Redesigning a Minibinder Against a Streptomyces Cupin, Mutant by Mutant

The target is a cupin from Streptomyces, and the binder is a small protein of 75 residues.
Target sequence: MRGGQYDGKQGGSFAAGVSAQSAGARSLCLHQVTLPPGSRGRPHLHAGHESAILVVRGSVEVWHGEKLDEHTVLKSGDYLYIPPDTPHVPVNTGAVDMVAVVARTDPDEQEGVRLIDPPQWLMDRIGSLREAARG
Starting binder sequence: SRRRRQARELREAMNRIAAEVLRRNGRDEGPERLFQVSPTKGGFFLVMKPSRVPPRLAAEIFAQAAAVARRARRQ

Here is the predicted structure of the unmutated complex.
Amino acid sequence: MRGGQYDGKQGGSFAAGVSAQSAGARSLCLHQVTLPPGSRGRPHLHAGHESAILVVRGSVEVWHGEKLDEHTVLKSGDYLYIPPDTPHVPVNTGAVDMVAVVARTDPDEQEGVRLIDPPQWLMDRIGSLREAARG
Amino acid sequence: SRRRRQARELREAMNRIAAEVLRRNGRDEGPERLFQVSPTKGGFFLVMKPSRVPPRLAAEIFAQAAAVARRARRQ
């Protein structure tokens, strides 16, 4: 399903743009991801791969860092760079879809996804939000 | 730590450039920050918020901030 539309292992609806499957990309992908209002992804990291993200619609909160205790809010037009192996989880507490463009040094996009066990305080804070559909 | 100090210095340098460009263009920006930098084992988690300023000023800010950040990392 990574050549078209698919649900990511980390949660969220992905639409393939540029990847190994769609374009023969050798080193990267460029996809669109949607996170519905009132939902969250799963805490995760991308083993060995870096990501660059541009939010194109809506907003998203991101907890990140080795303890997932760093926080930021991104709005339409904002950029995020995530180094390899960096824990994070996106959360959409807004009333509309969050849509972002994601570039990652994983031409298959999903191969490096590693789910992680979050600290309990984070799950107490966001765990009741609907988990976005996942593959 | 050294990584934490580097992240703080980079964040401060980039936001100082933003404040300077905005002030020169008649904007008195409050405490909001256009750049956030957090240390990680693989580098720096970086947030860039051009949505907080007019687009033409964002382009100027980011070009100047990138040049300063590049020089700071090379030292």
């Amino acid at each position: 399903m990574r050549g078209g539309q698919y649900d990511g292992k980390q949660g969220g609806s992905f639409a393939a743009g540029v990847s190994a499957q769609s374009a023969g990309a050798r080193s990267l992908c460029l996809h669109q991801v949607t996170l519905p209002p009132g939902s969250r992804g799963r805490p995760h990291l991308h083993a060995g791969h870096e990501s660059a993200i541009l939010v194109v619609r809506g907003s998203v909160e991101v907890w990140h860092g080795e303890k997932l205790d760093e926080h930021t809010v991104l709005k339409s037009g904002d950029y995020l760079y995530i180094p390899p192996d960096t824990p994070h989880v996106p959360v959409n507490t807004g009333a509309v879809d969050m849509v972002a463009v994601v570039a990652r040094t994983d031409p298959d996009e999903q191969e490096g996804v590693r789910l992680i066990d979050p600290p309990q305080w984070l799950m107490d804070r966001i765990g009741s939000l609907r988990e976005a559909a996942r593959g | 730590s050294r990584r934490r100090r580097q992240a703080r210095e980079l964040r401060e340098a980039m936001n100082r450039i933003a404040a300077e460009v905005l002030r020169r263009n008649g904007r008195d920006e409050g405490p909001e920050r256009l750049f956030q930098v957090s240390p990680t084992k693989g580098g720096f988690f970086l947030v860039m918020k051009p949505s907080r300023v007019p687009p033409r000023l964002a382009a100027e800010i980011f070009a100047q901030a990138a040049a300063v950040a590049r020089r700071a990392r090379r030292q």
Every verdict on binding here comes from interface scores calculated on predicted structures; neither the structures nor the outcomes are measured.

The first mutant takes the starting binder as the working design and carries two mutations, Phe45 to Trp and Met48 to Leu. The predicted effect is positive. Both residues sit on the binder's second strand. Phe45 already rests against the target's Val62, His64, Thr72, Leu80 and Ile82. Trp45 keeps all five, reaches Thr86 and His88 as well, and hydrogen-bonds to His64 and Thr72. Leu48 keeps Met48's place against the target's Tyr79, including the backbone pairing. A larger aromatic that can also hydrogen-bond probably suits this partly greasy, partly polar patch, though Leu48 may contribute. Both mutations stay in the working design.

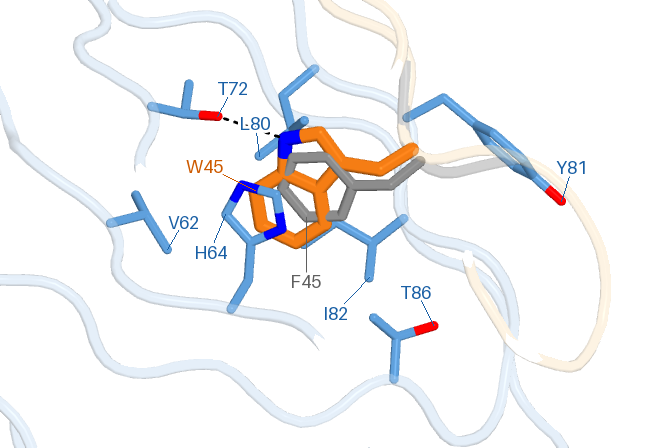
Phe45 to Trp, with the old side chain in gray, the new one in orange and target residues, including His64, Thr72, Leu80 and Ile82, in blue. Throughout, dashed lines are the polar contacts of just the one model drawn; the text counts only contacts that most of the models share.

The next mutant changes Gln36 to Tyr and Trp45 to Tyr. It scores level with the working design, which stays as it is. Gln36, on the binder's first strand, only grazes the target's Thr72; Tyr36 lies against Thr72 and His64 and hydrogen-bonds to His64. Tyr45 gives up Val62, Thr72's packing, Thr86 and His88, but keeps His64, Leu80, Ile82 and the hydrogen bond to Thr72. The gains at 36 may offset the losses at 45.

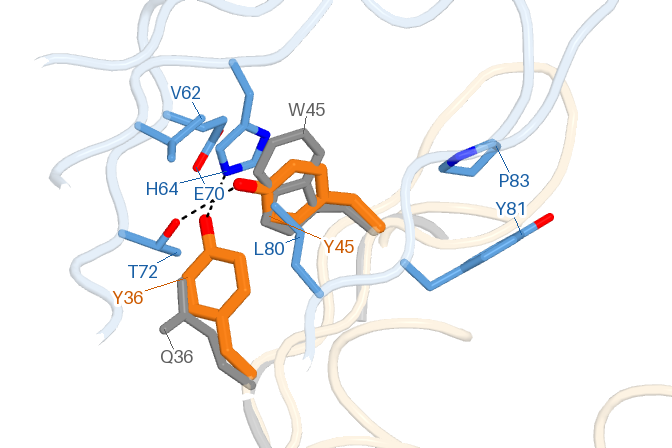
Trp45 to Tyr and Gln36 to Tyr, shown with target residues including His64, Thr72 and Leu80.

Now two loop mutations, Lys49 to Arg and Ser51 to Leu. Together they are disfavored by the calculation, and neither is kept. Lys49 lies along the target's Asp78. Arg49 does so too, and the model adds a salt bridge to Asp78 and a hydrogen bond to the backbone of Val73. Position 51 merely skims the target's Gly77 with either side chain. On paper the mutant gains, so the contacts do not explain its lower score.

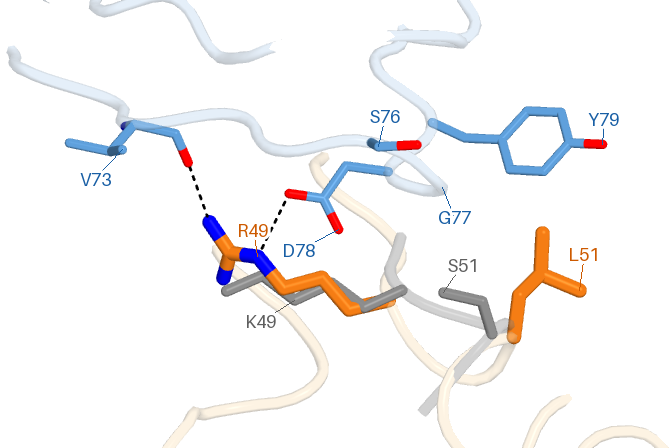
Lys49 to Arg and Ser51 to Leu, shown with target residues including Val73, Gly77 and Asp78.

The following mutant pairs Phe44 to Leu with Leu46 to Asn, both on the binder's second strand. It is predicted to destabilize the complex severely, and the working design stands. Before the change, Phe44 sits at the fringe of the target's Tyr81 and Pro83, while Leu46 pairs backbone to backbone with Tyr81 and rests its side chain there. Afterwards the model cannot place the binder with any confidence, so there are no new contacts to read. Polar Asn in a greasy spot beside Tyr81 is a plausible culprit, but Phe44 changed as well.

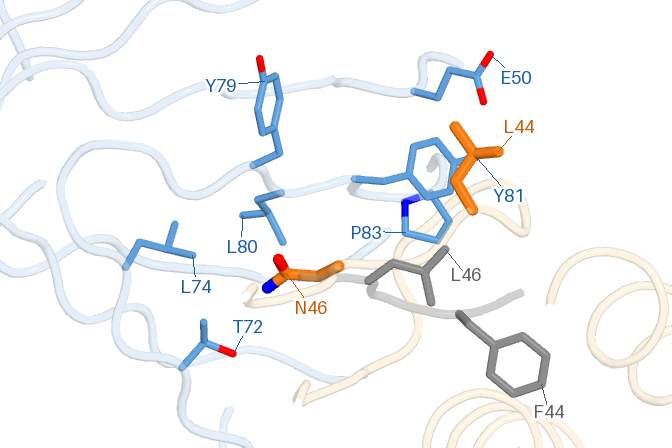
Leu46 to Asn and Phe44 to Leu, with the variant laid onto the earlier design's pose near target residues including Leu80, Tyr81 and Pro83.

Next come Leu48 to Gln and Lys49 to Gly. This mutant scores far below the working design, and both mutations are dropped. Leu48 pairs with the target's Tyr79 through its backbone and covers it with its side chain, while Lys49 runs along Asp78. Once again the model has no trustworthy placement for the mutant. The pair swaps a greasy side chain for a polar one and removes a positive charge near an acidic residue; either could hurt, and this mutant cannot separate them.

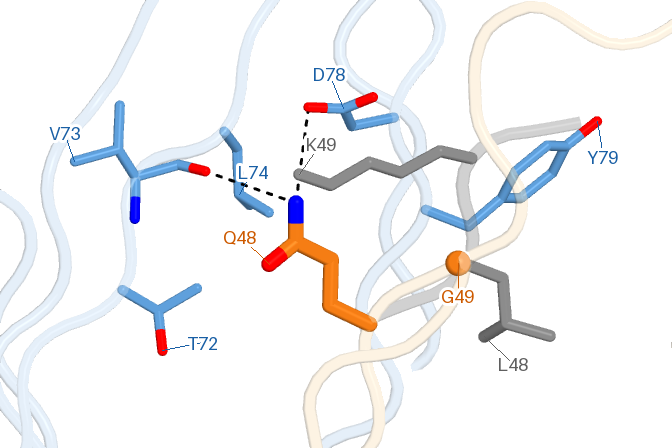
Leu48 to Gln and Lys49 to Gly, shown with target residues including Val73, Asp78 and Tyr79.

Here the mutations are Trp45 to Met and Leu48 to Phe. The predicted effect is strongly negative, so the working design is unchanged. Phe48 holds on to both the backbone pairing and the packing at the target's Tyr79. Met45 still meets His64, Leu80 and Ile82 and picks up Pro83, but it loses Val62, Thr72, Thr86 and His88, along with both hydrogen bonds. Met has neither an aromatic ring nor a hydrogen-bonding group like Trp's, which may account for much of the drop.

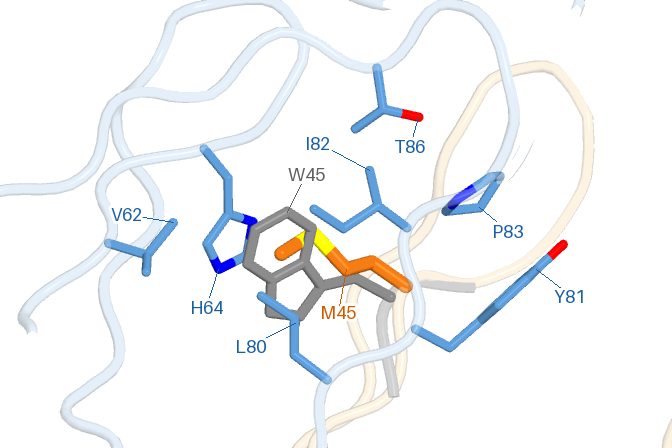
Trp45 to Met, shown with target residues including Val62, His64, Leu80 and Ile82.

Another mutant at the same place combines Trp45 to Phe with Leu46 to Tyr. It scores below the working design and is set aside. Phe45 touches the target's His64, Leu80, Ile82 and Pro83, without Trp45's wider reach or its hydrogen bonds. Tyr46 keeps the backbone pairing with Tyr81 and still leans on it. Binder Arg52 also loses its salt bridge to Asp78. Phe is aromatic but cannot hydrogen-bond through its side chain, which is one likely part of the cost.

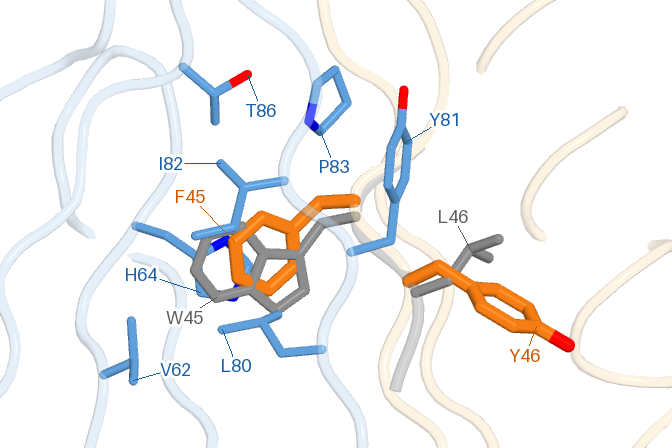
Trp45 to Phe and Leu46 to Tyr, shown with target residues including His64, Leu80, Tyr81 and Pro83.

The next pair is Thr40 to Gln and Leu46 to Phe. It is predicted to be harmless, but with no gain it is not carried forward. Thr40, in a binder loop, rests on the target's Pro83. Gln40 adds Thr86, with hydrogen bonds to Thr86 and to the backbone of Asp85. Phe46 does what Leu46 did at Tyr81. Meanwhile the neighboring Lys41 lets go of Glu66, which may cancel what Gln40 gains.

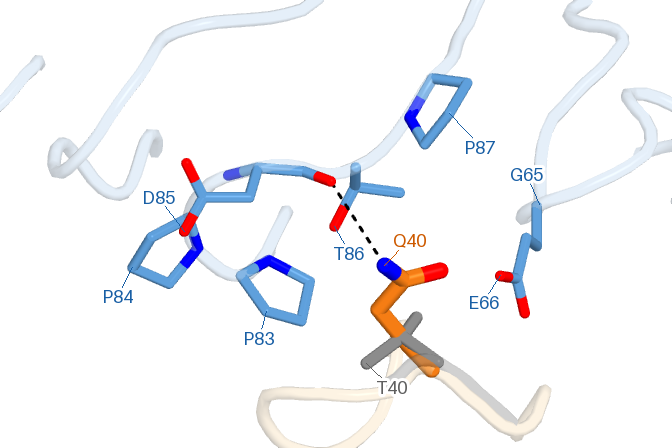
Thr40 to Gln, shown with target residues including Pro83, Asp85 and Thr86.

Three mutations come next: Gln36 to Glu, Ser38 to Thr and Leu48 to Phe. The calculation sees no real difference, and the working design stays. Glu36 brushes the target's Thr72 much as Gln36 does. Thr38, on the first strand, settles against His64 and Glu70, which Ser38 only skirts. Phe48 keeps its backbone pairing with Tyr79 but loses the side-chain packing. One small gain and one small loss may balance.

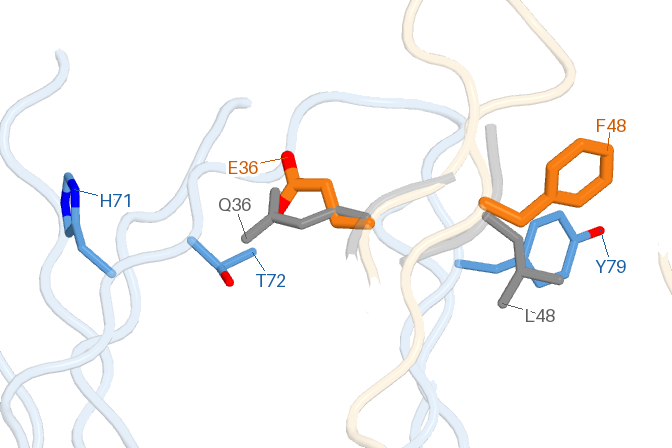
Leu48 to Phe and Gln36 to Glu, shown with target residues His71, Thr72 and Tyr79.

Then a mutant with Gln36 to Arg, Leu46 to Phe and Pro50 to Phe. It is predicted to be harmful, and none of the three is kept. Arg36 drifts from the target's Thr72 to the edge of His71. Phe46 again holds Tyr81 as Leu46 does. In the loop, Phe50 stays against Tyr79 and its backbone hydrogen-bonds to Asp78. Lys49 gains a salt bridge to Asp78 as Arg52 loses one. The contacts are largely traded like for like, so the cause stays open.

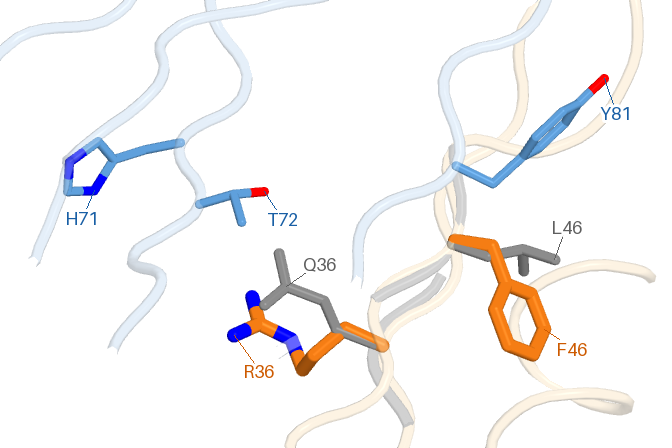
Leu46 to Phe and Gln36 to Arg, shown with target residues His71, Thr72 and Tyr81.

The mutations Pro39 to Lys and Phe44 to Ile follow. The pair is disfavored by the calculation and is left behind. Pro39 lies at the margin of the target's Glu70; Lys39 finds no lasting partner. Ile44 stays on the fringe of Tyr81 and Pro83, as Phe44 does. Elsewhere, Thr40 comes away from Pro83 and Leu46's side chain from Tyr81, while Arg3 and Arg4 form salt bridges to Glu66 and Asp69. The lost packing perhaps outweighs the new charge pairs.

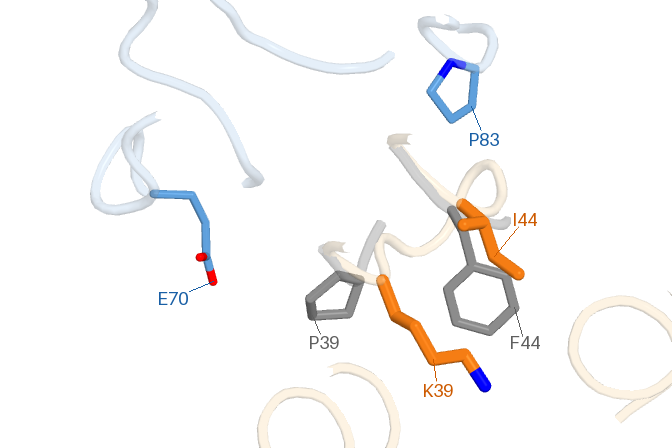
Phe44 to Ile and Pro39 to Lys, shown with target residues Glu70 and Pro83.

Now Ser38 to Thr returns, this time with Ala66 to Val on the binder's second helix. This mutant scores above the working design, and both mutations are carried forward. Thr38 again lies against the target's His64 and Glu70. Ala66 touches nothing steadily, whereas Val66 reaches Tyr81. Lys49 also gains a salt bridge to Asp78 and a hydrogen bond to the backbone of Val73, although Arg52 gives up its own bridge to Asp78. Extra greasy surface near Tyr81 may help, but the two mutations are not tested apart here.

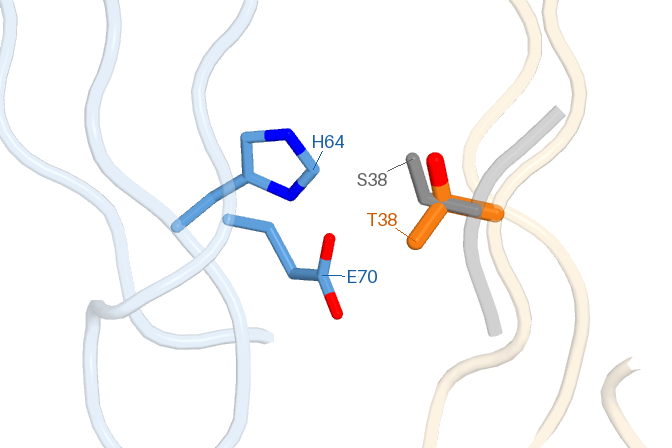
Ser38 to Thr, shown with target residues His64 and Glu70.

From this new working design, the next mutant carries Arg4 to Trp, Thr40 to Ile and Val66 to Arg. The predicted effect is strongly negative, and all three are discarded. Arg4, on the first helix, makes a salt bridge to the target's Glu70; Trp4 still lies against Glu70 but cannot pair with its charge. Ile40 actually gains neighbors, covering Gly65 and Glu66 as well as Pro83 and Thr86. Arg66 loses Tyr81. The lost charge pair and the lost packing are both reasonable suspects.

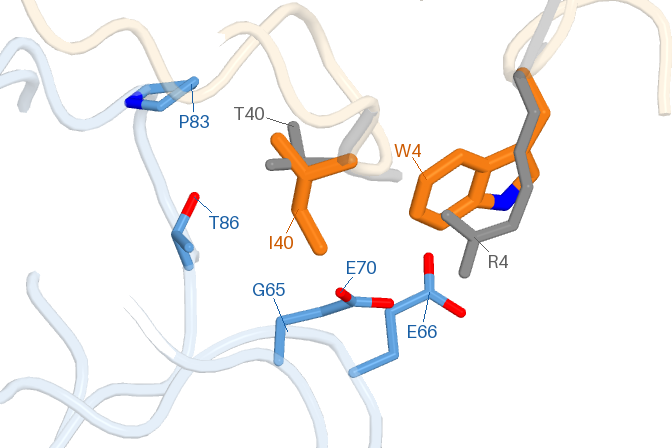
Thr40 to Ile and Arg4 to Trp, shown with target residues including Glu66, Glu70, Pro83 and Thr86.

Another triple has Thr40 to Tyr, Lys41 to Arg and Val66 to Thr. It is predicted to destabilize the complex, and the working design remains. Tyr40 hydrogen-bonds to the target's His64 and to the backbone of Gly65, but leaves Pro83. Arg41 no longer meets Glu66, where Lys41 rests. Thr66, more polar than Val66, loses Tyr81. The new hydrogen bonds apparently do not make up for these losses.

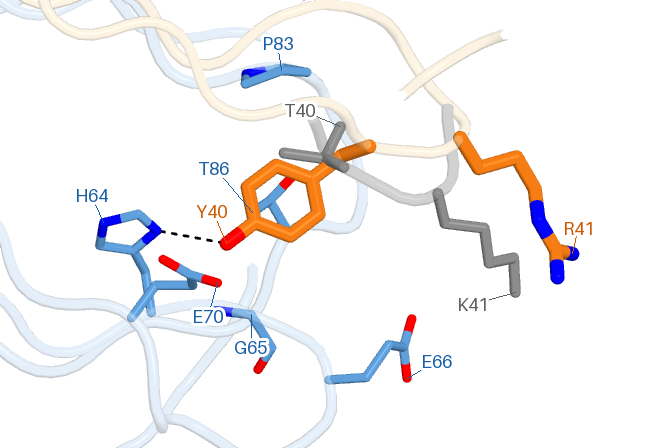
Thr40 to Tyr and Lys41 to Arg, shown with target residues including His64, Gly65, Glu66 and Pro83.

The next mutant has Ala19 to Glu on the first helix and Thr40 to Glu in the loop. It scores below the working design, so neither is adopted. Position 19 has no steady partner on the target before or after. Glu40 keeps Pro83 and Thr86 and adds a hydrogen bond to His64. Yet Lys41 leaves Glu66, and Lys49 loses both its salt bridge to Asp78 and its hydrogen bond to the backbone of Val73. Those losses may explain the drop, whichever mutation sets them off.

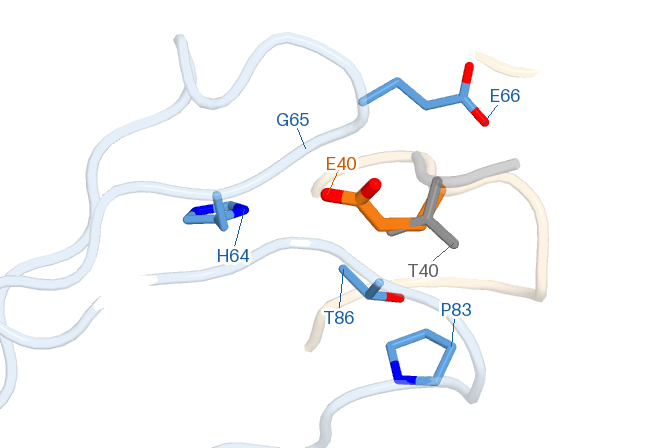
Thr40 to Glu, shown with target residues including His64, Pro83 and Thr86.

Arg4 to Gln, Lys41 to Arg and Leu48 to Tyr make up the following mutant. The calculation disfavors it heavily, and nothing is kept. Gln4 has no charge and no longer engages the target's Glu70. Arg41 stays against Glu66, and Tyr48 holds Tyr79 just as Leu48 does, backbone pairing included. Lys49 loses its salt bridge to Asp78. Weaker charge pairing is the visible change, though it may not cover so large a fall.

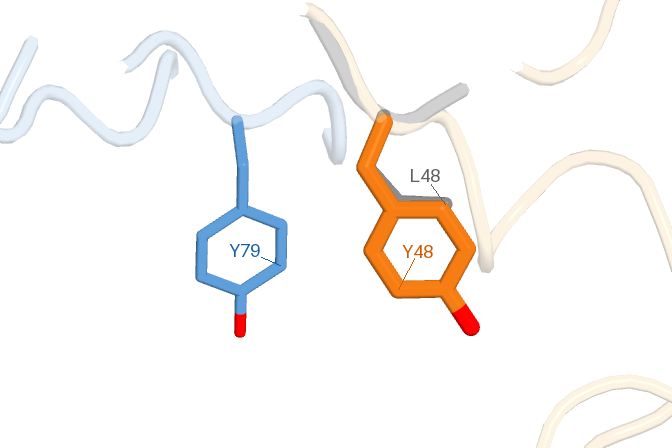
Leu48 to Tyr, shown with the target residue Tyr79.

Thr40 to Glu appears again, now beside Ala59 to Pro on the second helix. The predicted effect is neutral, and the working design is retained. Glu40 makes the same hydrogen bond to the target's His64 and keeps Pro83 and Thr86. Pro59 skims Tyr79 as Ala59 does, and the adjacent Ala58 now settles against that tyrosine. These modest additions do not show up as a predicted gain.

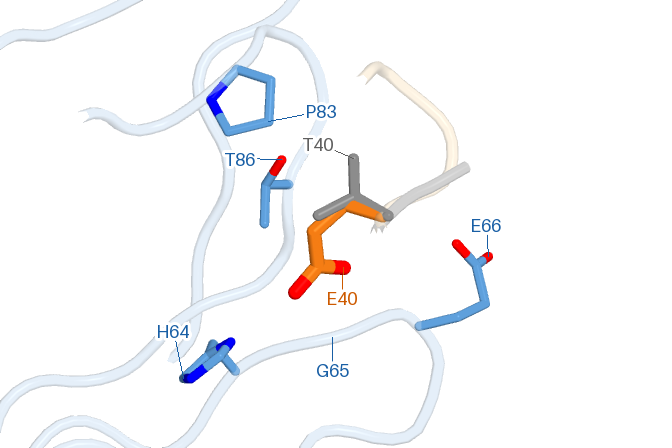
Thr40 to Glu, here alongside Ala59 to Pro, shown with target residues including His64, Pro83 and Thr86.

Thr40 to Glu comes once more, with Glu32 to Val in a loop and Val68 to Leu on the second helix. This mutant is predicted to stabilize the complex relative to the working design, and all three mutations are carried forward. Glu40 repeats its hydrogen bond to the target's His64 and its packing on Pro83 and Thr86. Positions 32 and 68 have no steady target partner before or after. Leu46 regains its side-chain contact with Tyr81. Since Glu40 brings no gain in its two earlier pairings, the credit belongs to the combination.

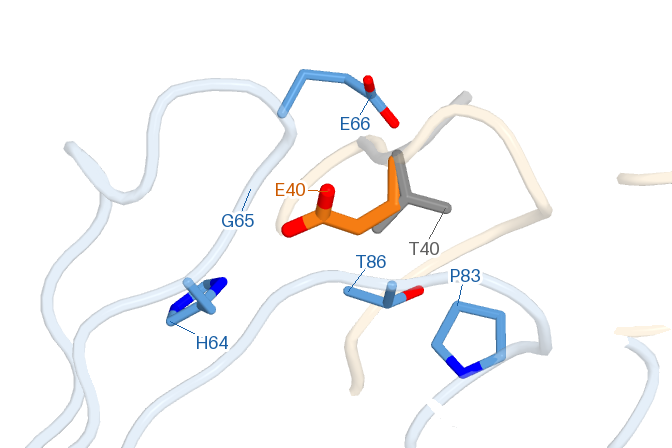
Thr40 to Glu, here alongside Glu32 to Val and Val68 to Leu, shown with target residues including His64, Pro83 and Thr86.

The next mutant combines Ser1 to Asp, Glu60 to Leu and Phe62 to Leu. It is predicted to be very harmful, and the working design is left intact. Phe62, on the second helix, rests against the target's Tyr79, Leu80 and Tyr81; Leu62 reaches none of them. Arg70 also loses its salt bridge to Glu50. Positions 1 and 60 have no steady target partner in either version. Losing a large aromatic from this surface is the likeliest reason, but the other two mutations are not ruled out.

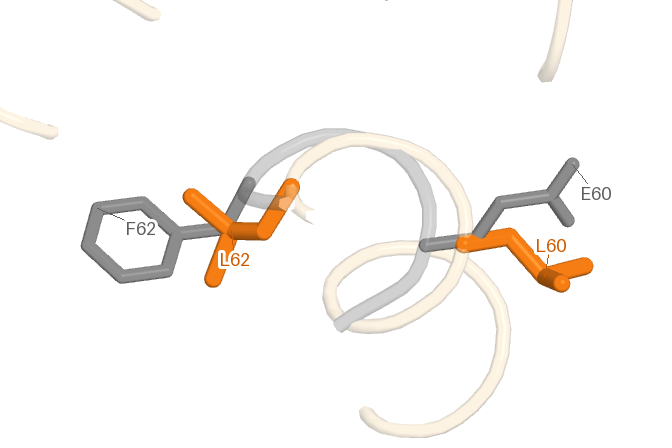
Phe62 to Leu and Glu60 to Leu, with the old binder laid onto the new pose and no target residue close enough to be drawn.

That was the last mutant, so the working design is the overall best: the starting binder with Val32, Thr38, Glu40, Trp45, Leu48, Val66 and Leu68. It is predicted to be far better than the start.
Final binder sequence: SRRRRQARELREAMNRIAAEVLRRNGRDEGPVRLFQVTPEKGGFWLVLKPSRVPPRLAAEIFAQAVALARRARRQ

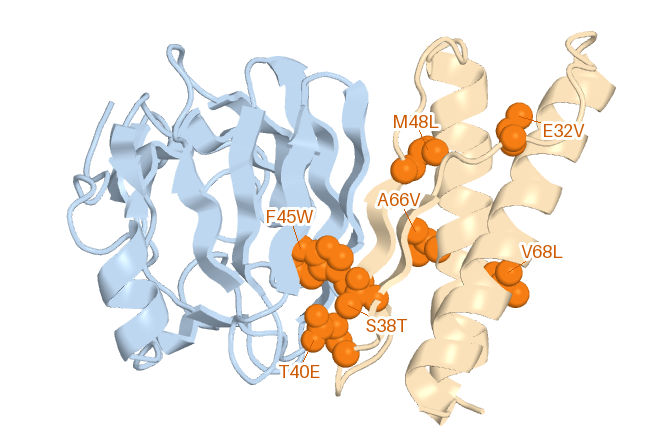
The whole final complex, with the target in pale blue, the binder in pale orange and the side chains that differ from the start as orange spheres.

So what does this cupin want from a binder? The predictions favor a large aromatic at binder position 45, over the target's His64, Thr72, Leu80 and Ile82. Trp is the choice kept, Tyr holds level alongside Tyr36, and the mutants with Phe or Met score lower. Next to it, positions 46 and 48 pair with Tyr81 and Tyr79 and seem to want greasy side chains. The mutants with Asn46 or Gln48 fall far, while larger aromatics there give mixed results that depend on their companions.

On the second helix, the predictions favor Phe62 and Val66 against the tyrosine surface; polar or charged replacements at 66 appear only in losing mutants. Around the rim, positive charge suits the target's acidic residues: Arg4 facing Glu70, Lys41 near Glu66, Lys49 beside Asp78 and Arg70 with Glu50. Yet Arg in place of Lys at 41 or 49 appears only in mutants that score lower, so charge alone is not enough. At position 40, Glu can hydrogen-bond to His64, but its benefit depends on the company it keeps.

What to avoid, as far as these predictions go, is a polar side chain in the central strand, a shrunken side chain at 45 or 62, and the loss of charge at position 4. Most of these lessons come from mutations made together, so they are best taken as leads to test one at a time.